Fitting a minibinder to a Halorhodospira ABC transporter related protein

The surface this binder covers combines an exposed strand, a patch of hydrophobic helix and loop residues, and a charged rim. It belongs to an ABC transporter related protein from Halorhodospira. The binder has 64 residues, forming two helices with loops and a short strand between them.

Target sequence: MPLTIRRPRAGHPRPFRSPEPEGSTVAQPLLEVEQLQAGYAEPVVGPISLQVHPGEVIGLAGPNGSGKSTVLSVLTGRAQRFGGRVHTRSGAGIACQSQAPYQGGELPLRGDELLALMGADPGILPEPLQPLLRRRIDRLSGGQRQSLLVWSVLGHPGGLVLLDEPTNNLDARGRQLLIEGLTRLDARRGALVISHDADFIRQVCHRVVTLEPGGRLQQTEAAA

Starting binder: MDDDWLVAELLKALRNSFPQQFVLSSDDDEEEVEKFLRKMERRARKIVKKRRKVAKKARRRRRR

In silico complex, binder last:
């Protein structure tokens, strides 16, 4: 059964097509985005097209205001889709770390309890970060909380990983641990990563797609 | 104090502290949100149960 015909939305004509040709031998993508236009009150980004396959870590680059975080937000239902299609592999699941700031207040929740709530395996944490599991989150530094959030996503069994500026607030050691974690990401998983850290992106991403100001993908014509 | 109240308070504290962190399956927004919330509640109940067992064990040691 092709993924592209599971549930047409109201107002969209029901697609009537033969099943996808059997001649395709390419493994199904974890994420397929076709001509997506997304935003909030009005479109902010698009049209864009991209795919994430198992084993891929893809960087999403572009200037602030180009709509990078809006792309992640529409995939997680926090932004509206104004056009195009978004398809994820059925049953694969999405694990997302967003850039929202820690709101503070009392949070008598230990690191291991956070991971448990998020459905993450605490064994995912590299040895230097393991002590965070026994500490209260409201007593951690911003970098320690960032590490717990990012590693909770890496420890979640979902097939598609979405990371929004995951190196923010990390020191050099935390950043290096994350690089190692992403290079060892389970080959059945894929990732879409937003980062302004070019060296980090170069070390972890298999390829990069770039948004222009105005929210369209940069044309990568070799004729340049 | 019943577990339902403690579970609700735990989930409220998490949402207040990290308001946009979440995990979804993307096949159907309403159904997937409901499924995600049920998983979160189940996980929170496990945490509450663990906390209660630890507190009971600590009280027994003090009485010895």
């Amino acid at each position: 059964m092709p993924l592209t015909i599971r549930r047409p939305r109201a107002g969209h004509p029901r697609p009537f097509r033969s099943p996808e040709p059997e001649g395709s031998t390419v493994a199904q993508p974890l994420l397929e985005v076709e001509q997506l236009q997304a935003g909030y009150a009005e479109p902010v980004v698009g049209p864009i097209s991209l795919q994430v396959h198992p084993g891929e870590v893809i960087g999403l680059a572009g200037p602030n205001g180009s709509g990078k975080s809006t792309v992640l937000s529409v995939l997680t239902g926090r932004a509206q889709r104004f056009g195009g299609r978004v398809h994820t592999r059925s049953g694969a699941g999405i694990a997302c770390q967003s850039q929202a700031p820690y709101q503070g207040g009392e949070l008598p929740l230990r690191g291991d309890e956070l991971l448990a709530l998020m459905g993450a395996d605490p064994g995912i944490l590299p040895e230097p970060l393991q002590p965070l599991l026994r500490r209260r989150i409201d007593r951690l530094s911003g970098g320690q909380r960032q590490s717990l959030l990012v590693w909770s996503v890496l420890g979640h069994p979902g097939g598609l990983v979405l990371l929004d500026e995951p190196t923010n607030n990390l020191d050099a050691r935390g950043r290096q641990l994350l690089i190692e974690g992403l290079t060892r990401l389970d080959a059945r998983r894929g990732a879409l990563v937003i980062s302004h850290d070019a060296d980090f992106i170069r070390q972890v991403c298999h390829r990069v797609v770039t948004l222009e100001p105005g929210g369209r993908l940069q044309q990568t014509e070799a004729a340049a | 104090m019943d577990d339902d109240w403690l579970v609700a308070e735990l989930l409220k504290a998490l949402r207040n502290s990290f308001p946009q962190q979440f995990v979804l399956s993307s096949d159907d927004d309403e159904e997937e949100v409901e499924k995600f919330l049920r998983k979160m509640e189940r996980r929170a109940r496990k945490i509450v149960k663990k906390r209660r067992k630890v507190a009971k064990k600590a009280r027994r040691r003090r009485r010895r």

All structures and binding effects here are computed, not measured. Each step modifies the incumbent, the best design so far, and substitutions carry forward only when the variant replaces it.

Step 1. Binder Leu10, in the first helix, rests against target Leu109. True or false: L10Y would cost some binding?

Prediction: True, binding weakens. The tyrosine touches target Leu107 and Leu109, but the binder shifts and its Ser17 loses a backbone hydrogen bond to target Gln103. The ring may be too bulky for the original fit.

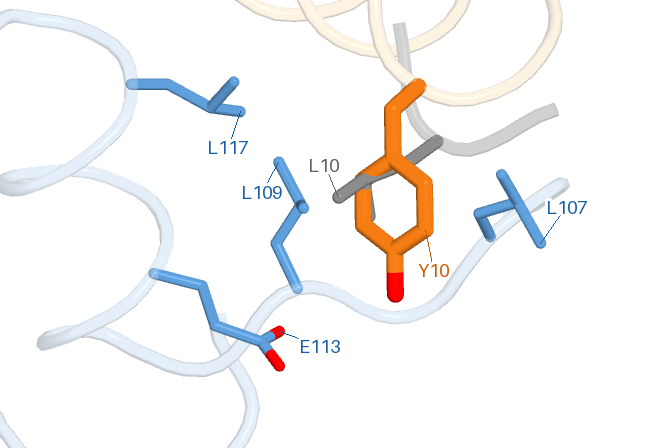
L10Y, old side chain gray and new orange, with target Leu107, Leu109, Glu113 and Leu117 in blue. Only one of the repeated predictions is pictured each time, with dashes for its possible hydrogen bonds; the discussion ignores those that don't recur across predictions.

Step 2. Binder Gln20, in the strand, grazes target Arg78 and Ser98, while binder loop residue Leu24 touches target Thr76 and pairs backbones with Ile94. Does Q20K+L24I impair binding?

Prediction: No, binding is about the same. The lysine finds no steady partner, and the isoleucine trades the backbone bond for packing against target Ile94. Neither original side chain seems essential.

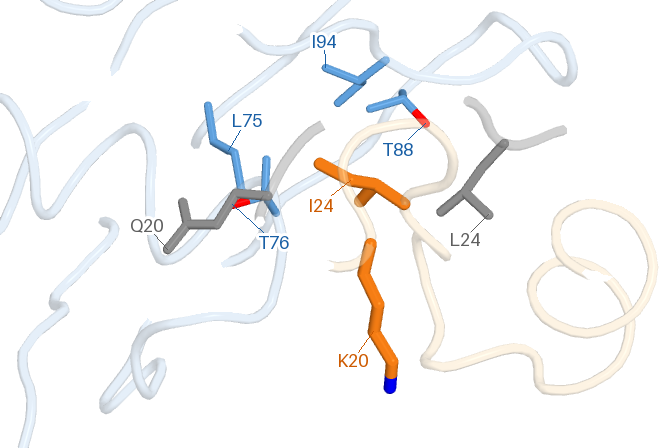
Q20K+L24I, with target Leu75, Thr76, Thr88 and Ile94.

Step 3. Q20F puts an aromatic ring in place of the same lightly engaged glutamine. Is affinity likely to rise or fall?

Prediction: Likely neither. The phenylalanine reaches target Met118, but the binder moves and loses contacts with target Gln103, possibly cancelling the benefit.

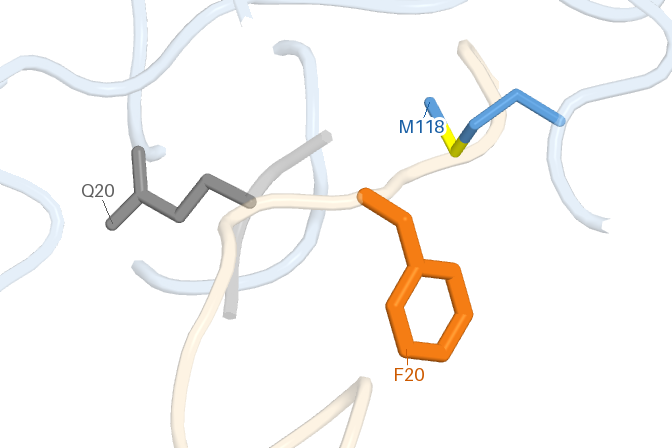
Q20F, with target Met118.

Step 4. Q20L gives binder Gln20, near target Arg78 and Ser98, a branched hydrophobic replacement. True or false: this would cost binding?

Prediction: False, binding is retained. The leucine meets target Met118 and Leu149 in a shifted pose. Contacts with target Gln103 again disappear, suggesting another even trade.

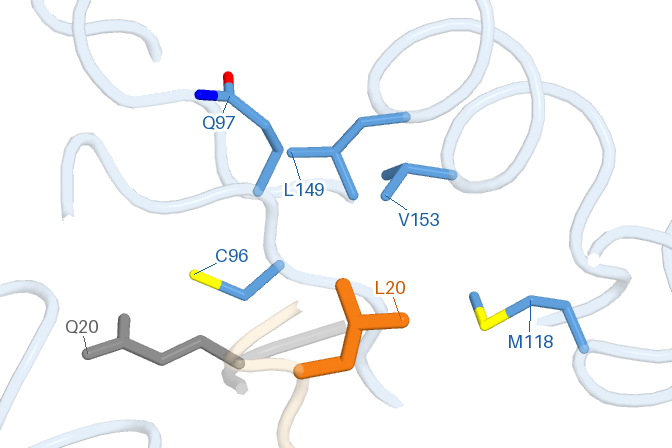
Q20L, with target Gln97, Met118 and Leu149.

Step 5. In the binder's loops, Phe18 nestles among target Tyr102, Leu107, Ile137, Arg145 and Leu149, while Asp27 has no lasting contact. Does F18N+D27H impair binding?

Prediction: No, it stays intact. The pose shifts, the asparagine hydrogen bonds to the backbone of target Ser98, and the histidine touches target Gly77. These contacts hardly explain why losing so much packing is tolerated.

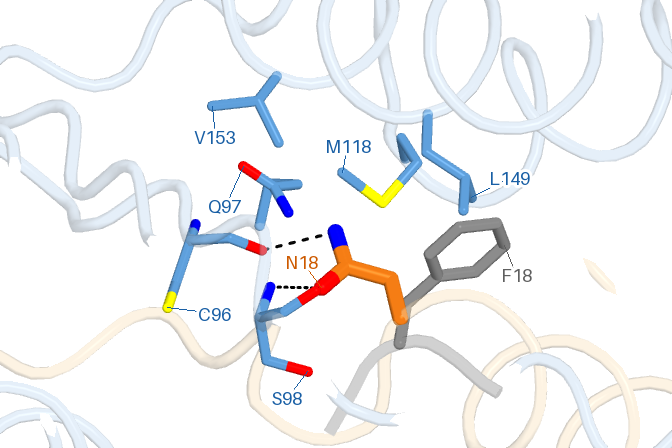
F18N, with target Cys96, Gln97 and Ser98.

Step 6. Binder Phe22, in the strand, only brushes target Arg78 and Cys96. Is F22L likely to gain or lose affinity?

Prediction: Affinity probably holds. The leucine makes only glancing contact with target Cys96, so the ring apparently contributes little in this pose.

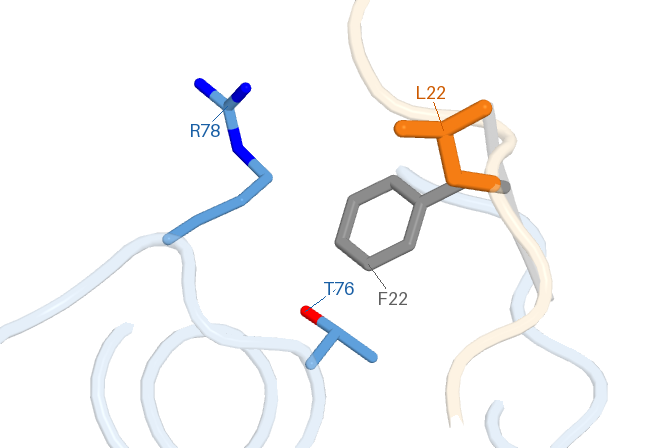
F22L, with target Thr76 and Arg78.

Step 7. Binder Leu24 lies against target Thr76 and bonds to the Ile94 backbone. True or false: L24M would weaken binding?

Prediction: False, binding holds. The methionine merely skims target Gly93, Ile94 and His156, another sign that this position is tolerant.

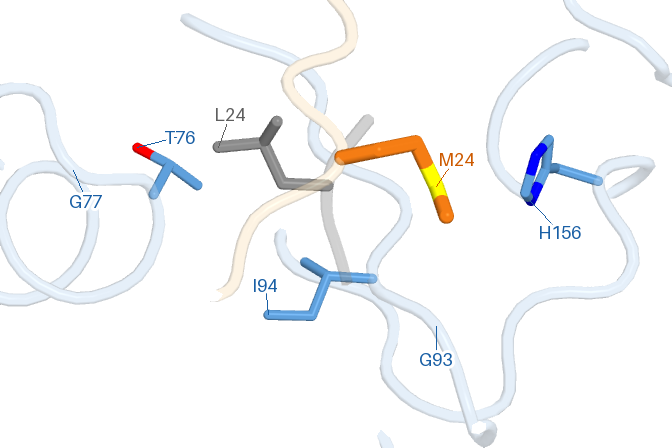
L24M, with target Gly93, Ile94 and His156.

Step 8. Binder Gln20 grazes target Arg78 and Ser98, and Ala44, in the binder's second helix, just reaches target Leu117. Does Q20Y+A44K impair binding?

Prediction: Yes, severely, and no reliable bound arrangement emerges. Other aromatics are tolerated at position 20, so a long, charged lysine beside target Leu117 is a plausible cause, but the two substitutions are not separated.

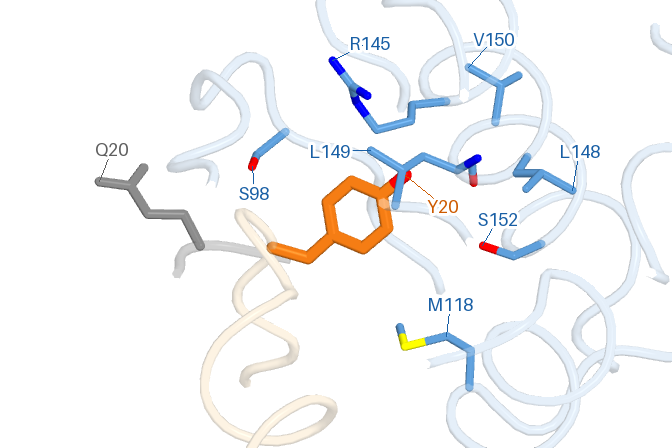
Q20Y laid onto the incumbent's pose, with target Ser98, Met118 and Leu149.

Step 9. F22W enlarges the binder ring that brushes target Arg78 and Cys96. Should affinity rise or fall?

Prediction: Likely neither. The tryptophan settles against target Leu114, Met118 and Leu149. The contacts do not explain why this extra packing brings no gain.

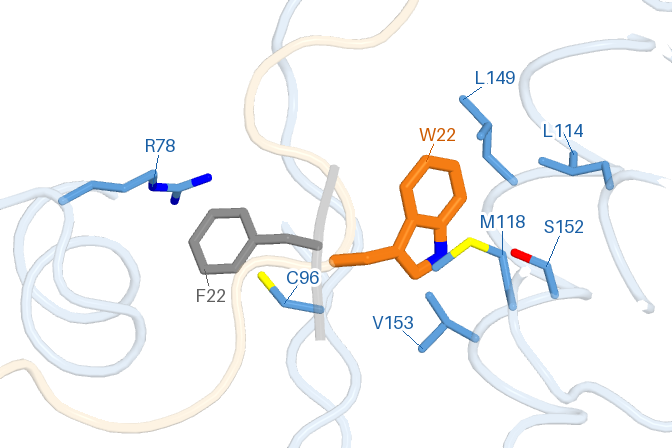
F22W, with target Leu114, Met118 and Leu149.

Step 10. Binder Gln20 has little hold on target Arg78 and Ser98. True or false: Q20W would cost binding?

Prediction: False, binding is retained. The tryptophan reaches target Met118 and His156, perhaps offset by contacts lost at target Tyr102 and Gln103 as the binder moves.

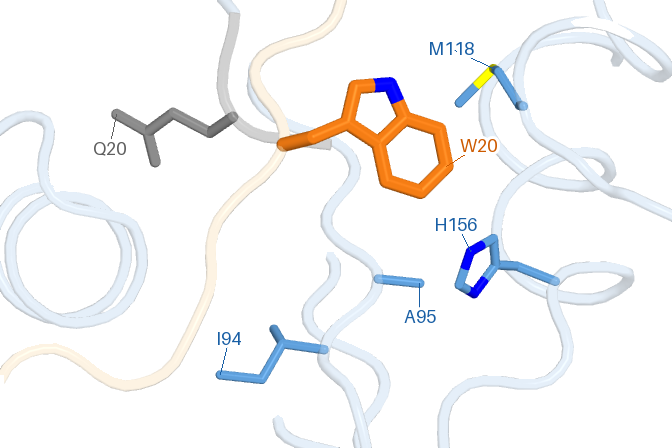
Q20W, with target Met118 and His156.

Step 11. Binder Gln20 and Phe22 between them skim target Arg78, Cys96 and Ser98. Does Q20L+F22L impair binding?

Prediction: No, it improves binding greatly, and this variant becomes the incumbent. In a shifted pose, binder Leu20 sits among target Gln97, Leu114, Met118 and Leu149, while binder Leu22 meets target Ala95, Met118 and His156. Neither substitution helps alone. Side chains two apart on a strand point the same way, so the leucines probably fit the hydrophobic patch as a pair.

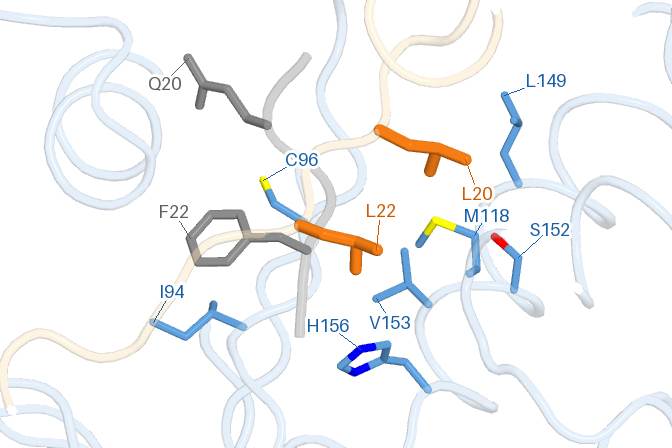
Q20L+F22L, with target Met118, Leu149 and His156.

Step 12. Binder Phe18 now touches target Tyr102, Leu109, Leu114, Ile137 and Leu149. Binder Arg43, in the second helix, lies along target Ala116, Leu117 and Gly119, bonding to the Leu117 backbone. Is F18L+R43K likely to gain or lose affinity?

Prediction: Affinity probably holds. The leucine contacts target Leu107 and Ile137, and the lysine stays on target Leu117. New contacts from binder Ser25 to target Thr88 and Arg89 may compensate for those lost.

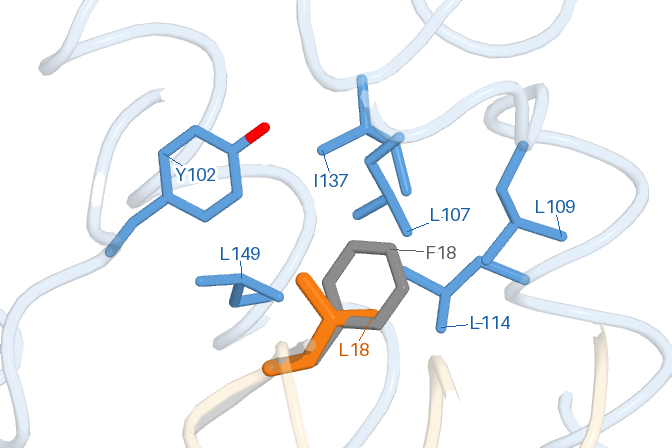
F18L, with target Tyr102, Leu107 and Ile137.

Step 13. Binder loop residue Ser26 touches target His87 and hydrogen bonds with Thr88. True or false: S26D would cost binding?

Prediction: True, some binding is lost. The pose shifts, with the aspartate forming a salt bridge to target Arg81 and hydrogen bonds to Val86. These apparently fail to replace the small serine's fit at target Thr88.

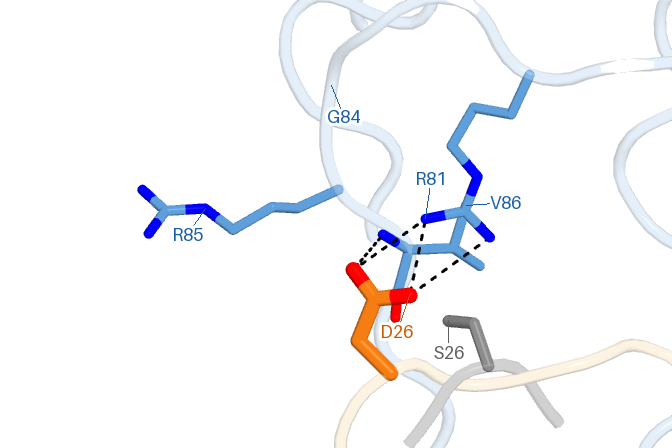
S26D, with target Arg81, Arg85 and Val86.

Step 14. Binder Leu11, in the first helix, grazes target Leu117, and binder loop residue Ser25 bonds to the backbone of target Ser90. Does L11I+S25A impair binding?

Prediction: Yes, binding is impaired. The isoleucine has no stable contact. The alanine touches target Ser90 and bonds through its backbone to Thr88, but binder Ser26 loses bonds to that threonine. The missing hydroxyl may be responsible, though neither substitution is tested alone.

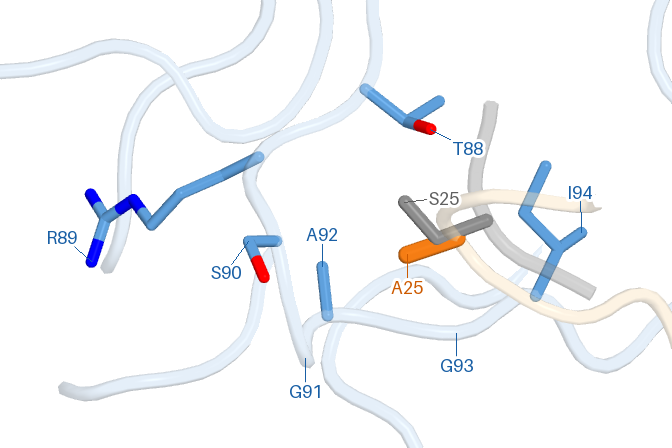
S25A, with target Thr88, Arg89 and Ser90.

Step 15. Binder Val23, in the strand, rests on target Thr76 and pairs backbones with Ile94. Is V23L likely to gain or lose affinity?

Prediction: Likely to lose a great deal. The leucine touches target Ile94 without the backbone bond, and the binder shifts. The longer side chain may push the strands out of alignment.

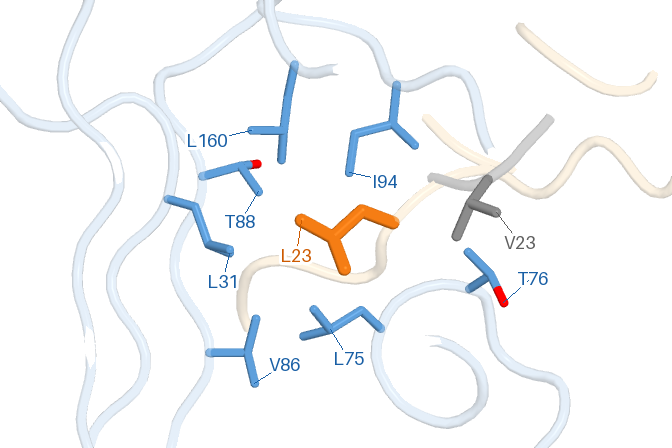
V23L, with target Leu75, Thr76 and Ile94.

Step 16. Binder Pro19, just before the strand, touches target Ala100 and Leu149 and bonds through its backbone to Ser98. True or false: P19G would weaken binding?

Prediction: True, binding drops. Glycine keeps the bonds to target Ser98 but loses the packing. Its flexibility probably also loosens a loop that proline holds in shape.

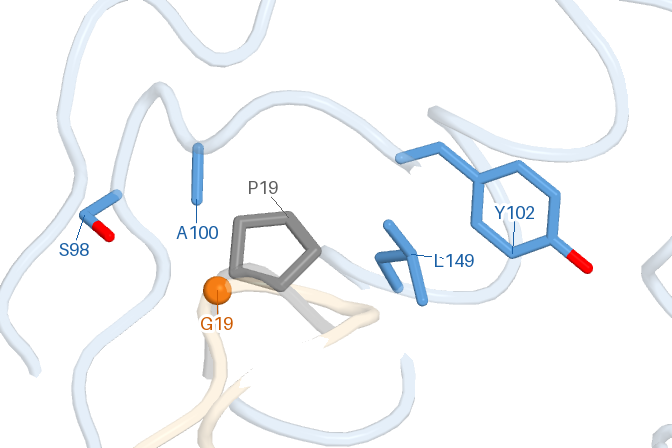
P19G, with target Ser98, Ala100 and Leu149.

Step 17. Binder Ile47, in the second helix, presses against target Glu113, Ala116 and Leu117. Does I47N impair binding?

Prediction: Yes, greatly, leaving no dependable pose to inspect. A polar amide is probably a poor replacement for hydrophobic packing against this target helix.

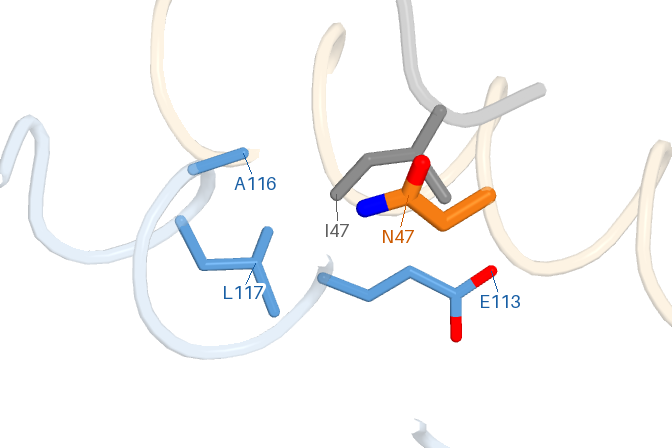
I47N, with target Glu113, Ala116 and Leu117.

Step 18. Binder Val54, farther along the second helix, makes no consistent target contact. Is V54R likely to gain or lose affinity?

Prediction: Likely to gain, and the variant becomes the incumbent. The arginine forms salt bridges with target Asp112 and Glu113. These seem to outweigh both the nearby positive charge of target Arg110 and a lost bridge from binder Lys50 to target Asp112.

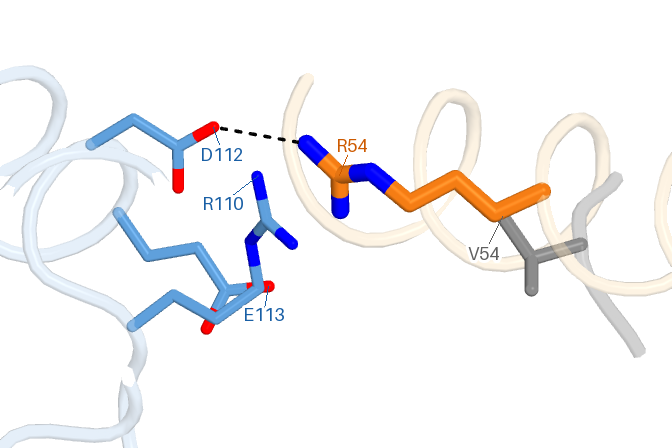
V54R, with target Arg110, Asp112 and Glu113.

The best design overall carries Q20L+F22L+V54R and is predicted to bind far better than the start.

Final binder: MDDDWLVAELLKALRNSFPLQLVLSSDDDEEEVEKFLRKMERRARKIVKKRRKRAKKARRRRRR

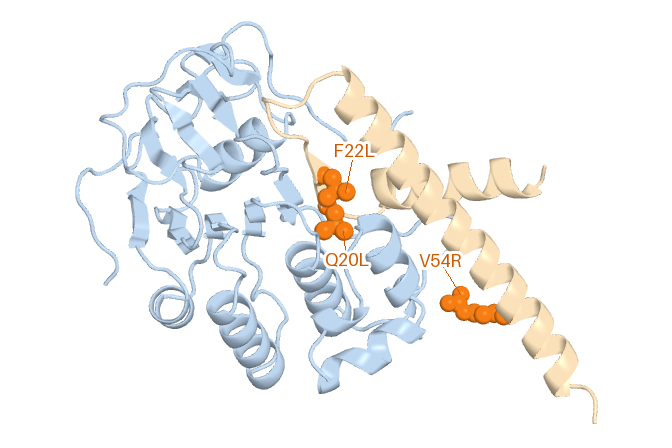
The final complex, target pale blue and binder pale orange, with the Q20L+F22L+V54R side chains as orange spheres.

The predictions favor a binder strand that pairs with the target backbone at Ile94 and Cys96, with leucines at both binder positions 20 and 22 covering the patch around target Met118. A single large aromatic substitution at either position brings no gain. Around that pair, they favor a rigid proline at 19, a compact valine at 23 and a hydrogen-bonding serine at 26, possibly also at 25. Binder position 18 is more forgiving than its packing suggests.

On the binder's second helix, the predictions favor hydrophobic Ile47 against target Leu117 and a long, positive side chain at 54 reaching target Asp112 and Glu113. They argue against giving the binder tyrosine at 10, glycine at 19, leucine at 23, aspartate at 26 or asparagine at 47, and against combining tyrosine at 20 with lysine at 44.